The target is bacterial spermidine N(1)-acetyltransferase.

Target sequence: MTGSTIIETERLLLREFDESDAAAYFALGSDPAVTRFTGTGMLTSIEHALRILRANPLTDYQRHGFGRWACVLKKSGNVIGFAGLKRLDDLGEVDIAFWLLPAYWGIGLATEAGRAVLQYGFGHLHLGRIIGLVDPRNAASMCVLEKLGMSCDGLVSYHGEETLKYILRVEELSNQTLD

Starting minibinder sequence: MDDDEEDDEVNLSPGNMSRRVRGRNYTYTFRLEKDDKGRYYIAVEAKPNDGRKSRRYRIPMRLSREPDPEELAKLFVAPSNLALEKVRKALRRE

Here is the predicted structure of the unmutated complex.
């Protein structure tokens, strides 16, 4: 079943998850390297992954018209992770996130996805700002957020954890070199 | 594996924030400093444990605003983690 593409990049298609993605989502959420710095713990089964898909991204698409999207590598057709936006009601912010399987790290895919997600959030969704929450120990994710042009805006306590907040405001886009 | 044996010492004194990380092949020293335009950076010294010459790096902190002193002390370790990652990548290219 082919889902609608939300965003297309050079190497990636971002589309809404559906329930048939439960196995791919489980592979991502049960990988120790992927989940090293997450506060949510590892997924324990495909059934667990399906419950999370239903509770989070599938619900977000219905409530907000956006969410964290399946990140599909064009060359293979495989779901290799996710990238997208999540409304964090308790902070009143929209957060960018990206998780990729380790085989796809270090080749610019997270940055490629993140740039496209930011363009979509500012251009299509008309957001005024987007944040990125990251564990202070997660240097790789901080590096990606910096490459996306985001700046550290201090610390925030989120779900009992002290977390870095990165931010990019729509006004700052005019200061970035594009071409 | 040097990551498992790191000795991580942190000083958060105002005006003298520093960190020392001892890995297997290098000892890293991090200090919070300002450039001549008042912008914060992490000064890193990577000293080979075998006595060869140290390498020095300046890793800018990309801040959206000026942090207050309490916030700055809490922030120091996180940008020093990022600086360590960048320096380790640079050393692998040599």
């Amino acid at each position: 079943m082919t889902g609608s593409t939300i965003i297309e990049t050079e190497r990636l298609l971002l589309r809404e998850f559906d329930e048939s993605d439960a196995a791919a989502y489980f592979a991502l959420g049960s990988d120790p390297a992927v989940t090293r710095f997450t506060g949510t713990g590892m997924l324990t089964s495909i059934e667990h992954a399906l419950r999370i898909l239903r509770a989070n991204p599938l619900t977000d698409y219905q409530r907000h018209g956006f969410g964290r999207w399946a990140c599909v590598l064009k060359k293979s057709g495989n779901v290799i992770g996710f990238a997208g936006l999540k409304r964090l009601d308790d902070l009143g912010e929209v957060d960018i996130a990206f998780w990729l399987l380790p085989a796809y790290w270090g080749i610019g895919l997270a940055t490629e996805a993140g740039r496209a997600v930011l363009q979509y959030g500012f251009g299509h969704l008309h957001l005024g700002r987007i944040i990125g929450l990251v564990d202070p120990r997660n240097a790789a994710s901080m590096c990606v957020l910096e490459k996306l042009g985001m700046s550290c805006d201090g610390l925030v306590s989120y779900h009992g954890e002290e977390t870095l907040k990165y931010i990019l405001r729509v006004e700052e886009l005019s200061n970035q070199t594009l071409d | 594996m040097d990551d498992d044996e790191e000795d991580d010492e942190v000083n958060l004194s105002p005006g003298n924030m520093s960190r020392r990380v001892r890995g297997r092949n290098y000892t890293y020293t991090f200090r919070l400093e300002k450039d001549d335009k008042g912008r914060y950076y992490i000064a890193v010294e990577a000293k080979p444990n075998d006595g060869r010459k140290s390498r020095r790096y300046r890793i800018p902190m990309r801040l959206s605003r000026e942090p207050d002193p309490e916030e700055l002390a809490k922030l120091f370790v996180a940008p020093s983690n990022l600086a360590l990652e960048k320096v380790r990548k640079a050393l692998r290219r040599e």

All structures, and every verdict on whether a mutation strengthened, weakened or maintained binding, were computed rather than measured.

The first step made the binder mutations L63V and E85D. Loop residue L63 had only grazed target S151 and C152, while E85, in the binder's helix, had rested against target A139. The variant ranked far worse, so the starting design remained the template, the design on which further mutations were made. Both shorter side chains kept their partners, but binder R62 lost its packing against target E146 and binder L75 gained contact with target C152. Neither mutation could be blamed individually.

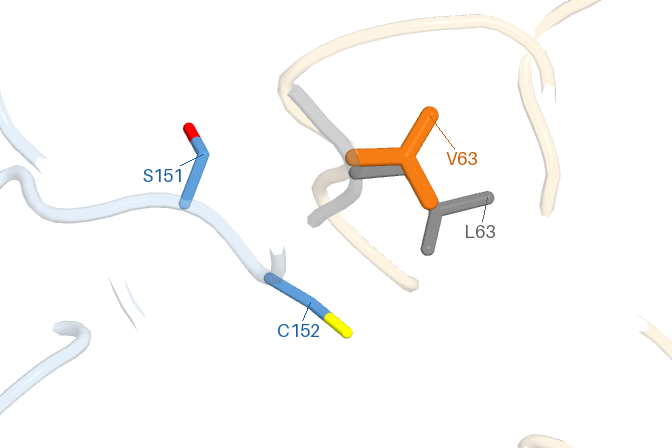
L63V beside target S151 and C152, with the old side chain gray, the new one orange and target residues blue. Throughout, dashed lines are the polar contacts of just the one model drawn; the text follows the consensus of the predictions, so the two can differ.

The next step returned to the glutamate against target A139, with E85Y alone. Predicted binding was improved, and this variant became the template. The tyrosine lay across target A139, A140 and C143, suggesting that a broad ring covered these small, largely nonpolar helix residues better than a carboxylate did.

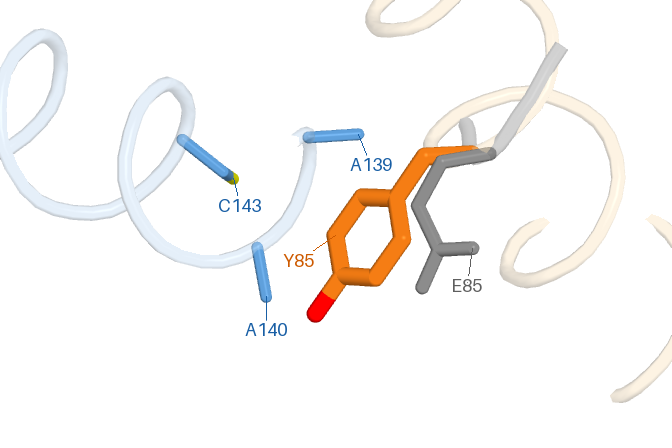
E85Y with target A139, A140 and C143.

R65Y replaced a binder loop arginine that had formed a salt bridge with target D153 and hydrogen-bonded to its backbone. Predicted binding was unchanged, and the template was kept. The tyrosine packed against target D153 and G154, perhaps making up for the lost polar bonds.

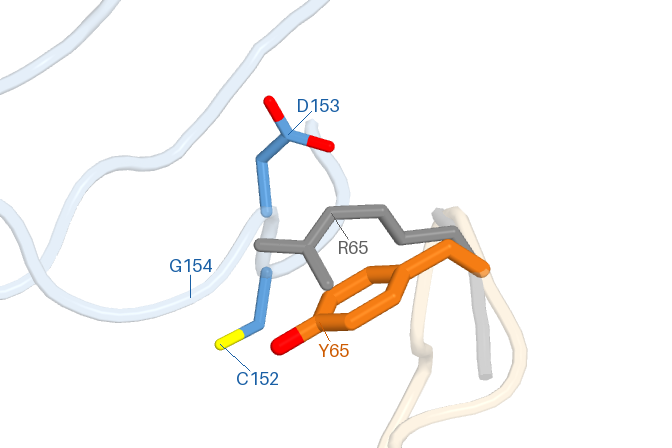
R65Y with target C152, D153 and G154.

R24K altered a binder loop residue that had no lasting contact with the target. It ranked about the same and was not adopted. Lysine did not engage the target either, and it preserved the charge, so the interface probably felt little difference.

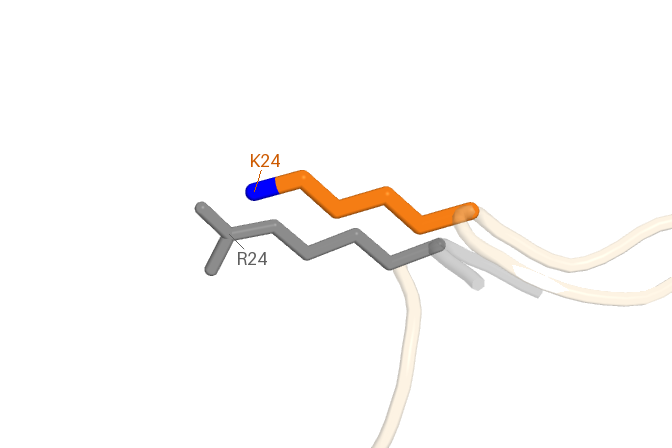
R24K, with no target residue near enough to show.

In the binder's helix, A78E replaced an alanine nestled against target P136 and L164. This mutation was predicted to impair binding and was dropped. Glutamate touched the same residues, but likely paid a price for bringing extra bulk and a charge, which prefers water, to a nonpolar spot.

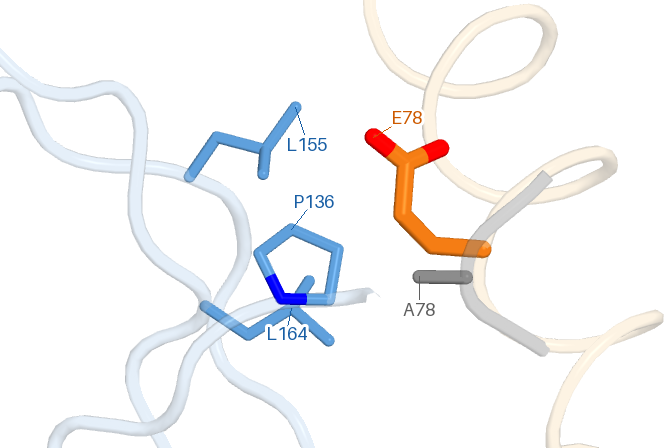
A78E with target P136, L155 and L164.

K74M and Y85L came together in the same helix. In the template, K74 had leaned on target L155 and formed a salt bridge with target E162, while Y85 had covered target A139, A140 and C143. Predicted binding was greatly reduced, and the template stood. Methionine kept L155 without the salt bridge, and leucine reached only A139. Either loss, or both, could have mattered.

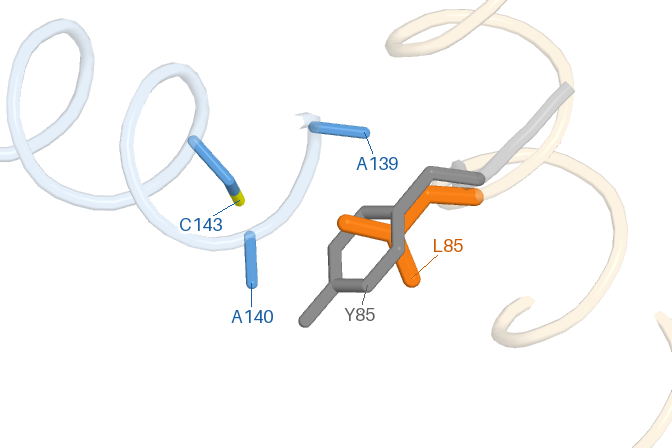
Y85L with target A139, A140 and C143.

The following step paired R62S with S64M. Both binder loop residues had made backbone-to-backbone hydrogen bonds with target strand residue C152. R62 had also touched target E146, while S64 had touched target D153 and made further hydrogen bonds to it and to the C152 backbone. The pair ranked far worse and was discarded. The backbone pairing survived, S62 hydrogen-bonded to E146, and M64 lay against target S151, D153 and I167. Losing the hydroxyl bonds of S64 may have been costly, although removing the arginine could have contributed.

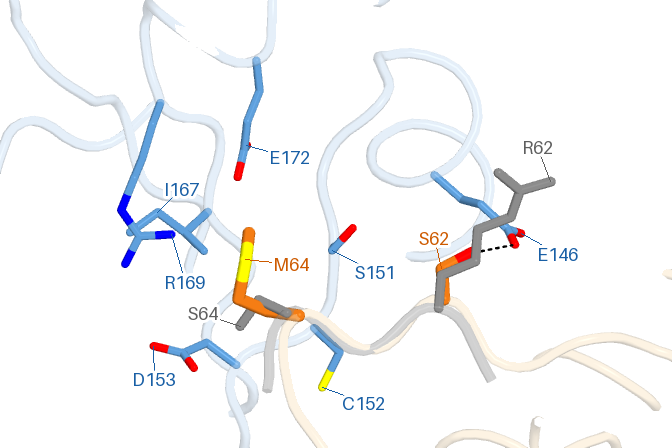
S64M and R62S with target E146, S151, C152, D153 and I167.

K74D reversed the charge of the binder lysine that had contacted target L155 and paired with target E162. Predicted binding was reduced, so the lysine stayed. Aspartate only brushed L155 and formed no salt bridge. This position seemed to favor a long side chain with a positive tip facing the target's glutamate.

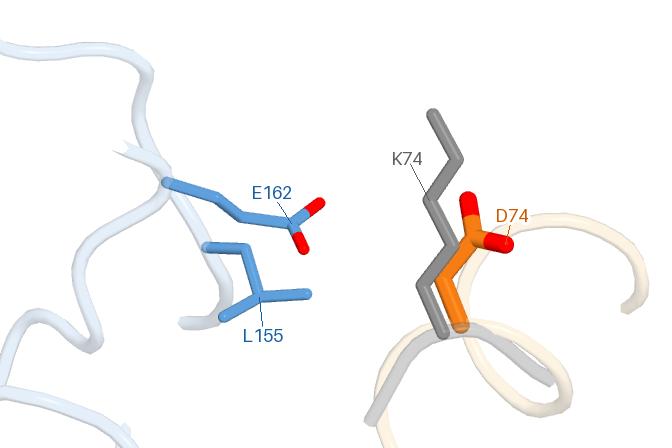
K74D with target L155 and E162.

S64H and Y85M changed the binder serine bonded to target C152 and D153, and the tyrosine lying on target A139, A140 and C143. The combination ranked worse and was set aside. Methionine retained the tyrosine's partners. Histidine kept the backbone pairing, hydrogen-bonded to target S151, R169 and E172, and packed against target S151, D153, I167 and R169, but lacked the serine's other bonds. New contacts evidently did not guarantee a gain, though the cost could have come from either mutation.

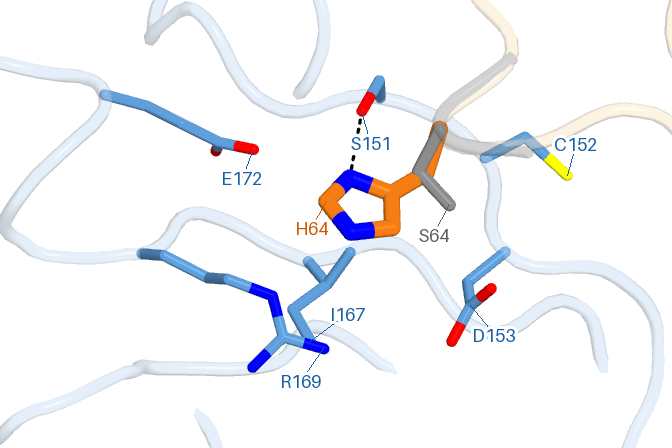
S64H with target S151, C152, D153, I167, R169 and E172.

Next came K74R with L82I. Binder K74 had engaged target L155 and E162, and binder helix residue L82 had sat against target M142, C143 and E146. Together they were predicted to impair binding, and neither was kept. Arginine preserved the packing and salt bridge, whereas isoleucine held only M142, and binder K86 now touched C143. Isoleucine branches closer to the backbone than leucine and may have fitted less well, but it was not tested alone.

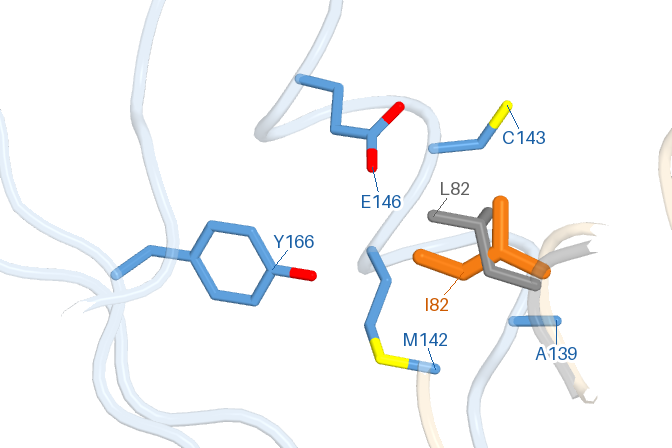
L82I with target A139, M142, C143, E146 and Y166.

E5I changed a loop residue near the binder's N-terminus that had made no consistent target contact. Predicted binding was essentially unchanged, and the template was retained. Isoleucine likewise found no partner on the target, which probably explained the indifference.

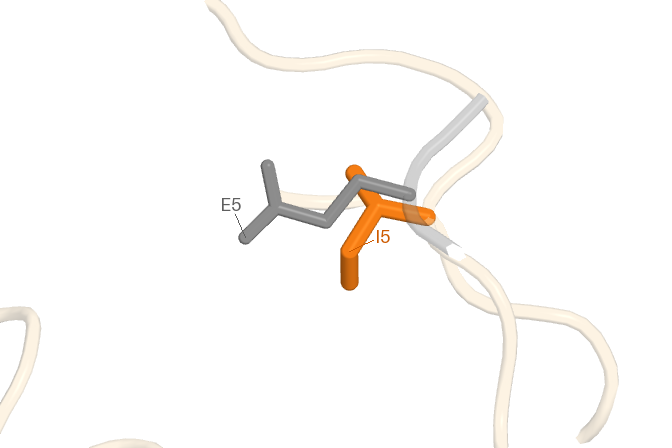
E5I, with no target residue close enough to draw.

A78M revisited the binder alanine against target P136 and L164. The design ranked far worse and was not carried forward. Methionine kept those contacts and added target L155. Since both a charged and a nonpolar replacement had fared poorly, limited room was the likely common cause.

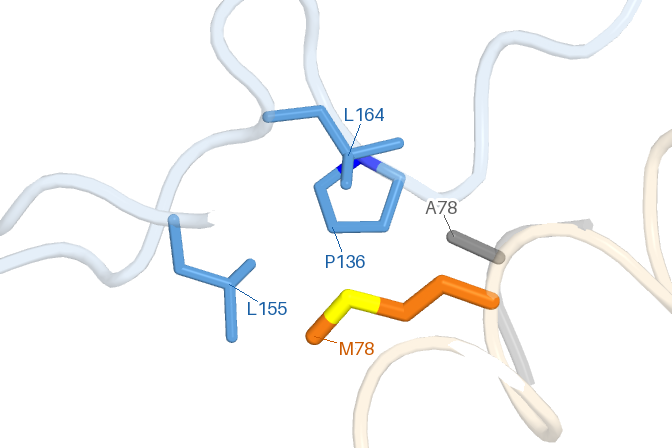
A78M with target P136, L155 and L164.

L75N replaced a binder helix leucine that had lain over target strand residues G154 and L155. Predicted binding was reduced, leaving the template in place. Asparagine kept only L155, and its short, polar side chain was probably a poorer match for that nonpolar surface.

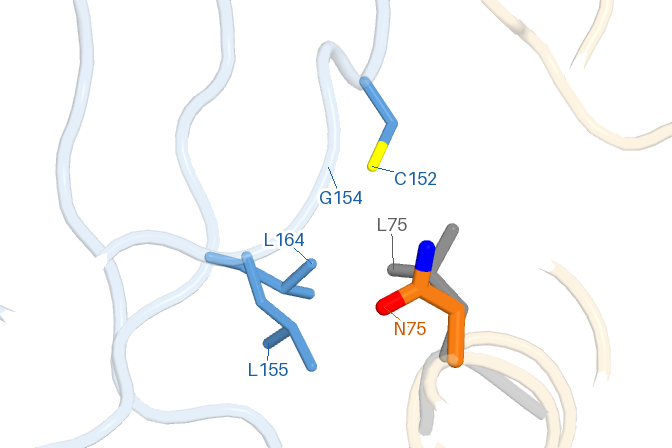
L75N with target C152, G154, L155 and L164.

Another step combined L75Q with K86Q, changing that same leucine on target G154 and L155 and a binder helix lysine salt-bridged to target E146. The variant ranked far worse and was dropped. It could not be placed reliably on the target, so its contacts were unknown. Giving up nonpolar packing and a charge pair at once was a plausible cause.

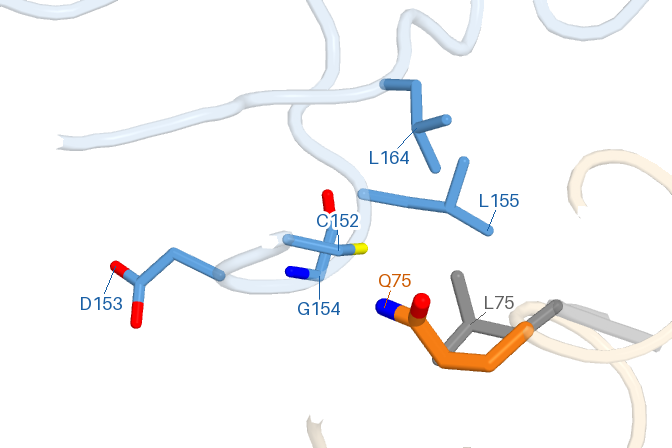
L75Q, overlaid on the template's pose, with target C152, D153, G154, L155 and L164.

E66D, in a binder loop, was tried with P79M, in the helix. Neither original residue had been in stable contact with the target. This design ranked better and became the template. D66 still had no target partner, while M79 reached target M142 and C152. Binder R65 and K74 gained packing against target D153 and E162, respectively, and binder L75 lost target G154. Methionine plausibly filled a nonpolar space, and removing proline may have eased the helix, but its effect was not separated from that of E66D.

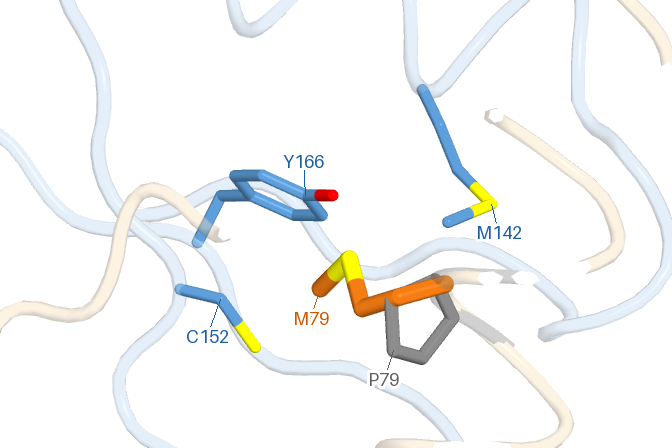
P79M with target M142, C152 and Y166.

The best design overall carried E66D, P79M and E85Y. It ranked far better than the start, and its interface was predicted with confidence.

Final sequence: MDDDEEDDEVNLSPGNMSRRVRGRNYTYTFRLEKDDKGRYYIAVEAKPNDGRKSRRYRIPMRLSRDPDPEELAKLFVAMSNLALYKVRKALRRE

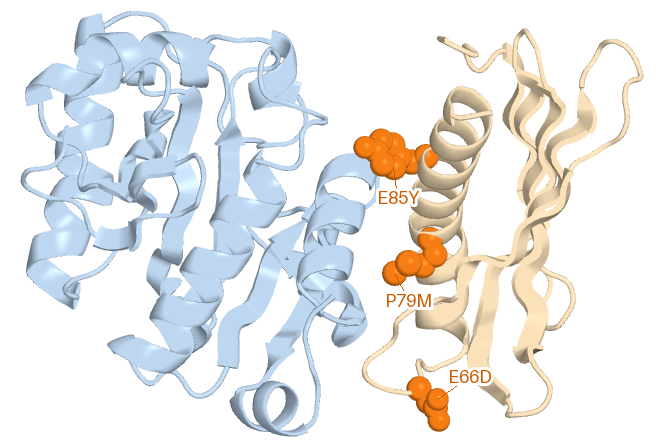
The final complex, with the target pale blue, the binder pale orange and the side chains of E66D, P79M and E85Y as orange spheres.

The predictions favored a binder that combined a hydrogen-bonding loop with a largely nonpolar helix face. In the loop, R62 and S64 paired with the backbone of target C152, while the small hydroxyl side chain of S64 and the charge of R65 engaged target D153, although tyrosine was tolerated at 65. On the helix, the preferred design had leucines at 75 and 82, a small alanine at 78, methionine at 79 against target M142 and C152, and an aromatic ring at 85 over target A139, A140 and C143. Binder N81 hydrogen-bonded to the backbone of target P136, and positive side chains met the target's glutamates: K74 at E162, and R62 and K86 at E146.

Single mutations argued against bulk at binder position 78, a polar side chain at 75 and a negative charge at 74. Paired mutations cautioned, less conclusively, against enlarging S64, placing isoleucine at 82 or removing the charges at 62 and 86. Changes at 5 and 24, away from the interface, offered no predicted gain.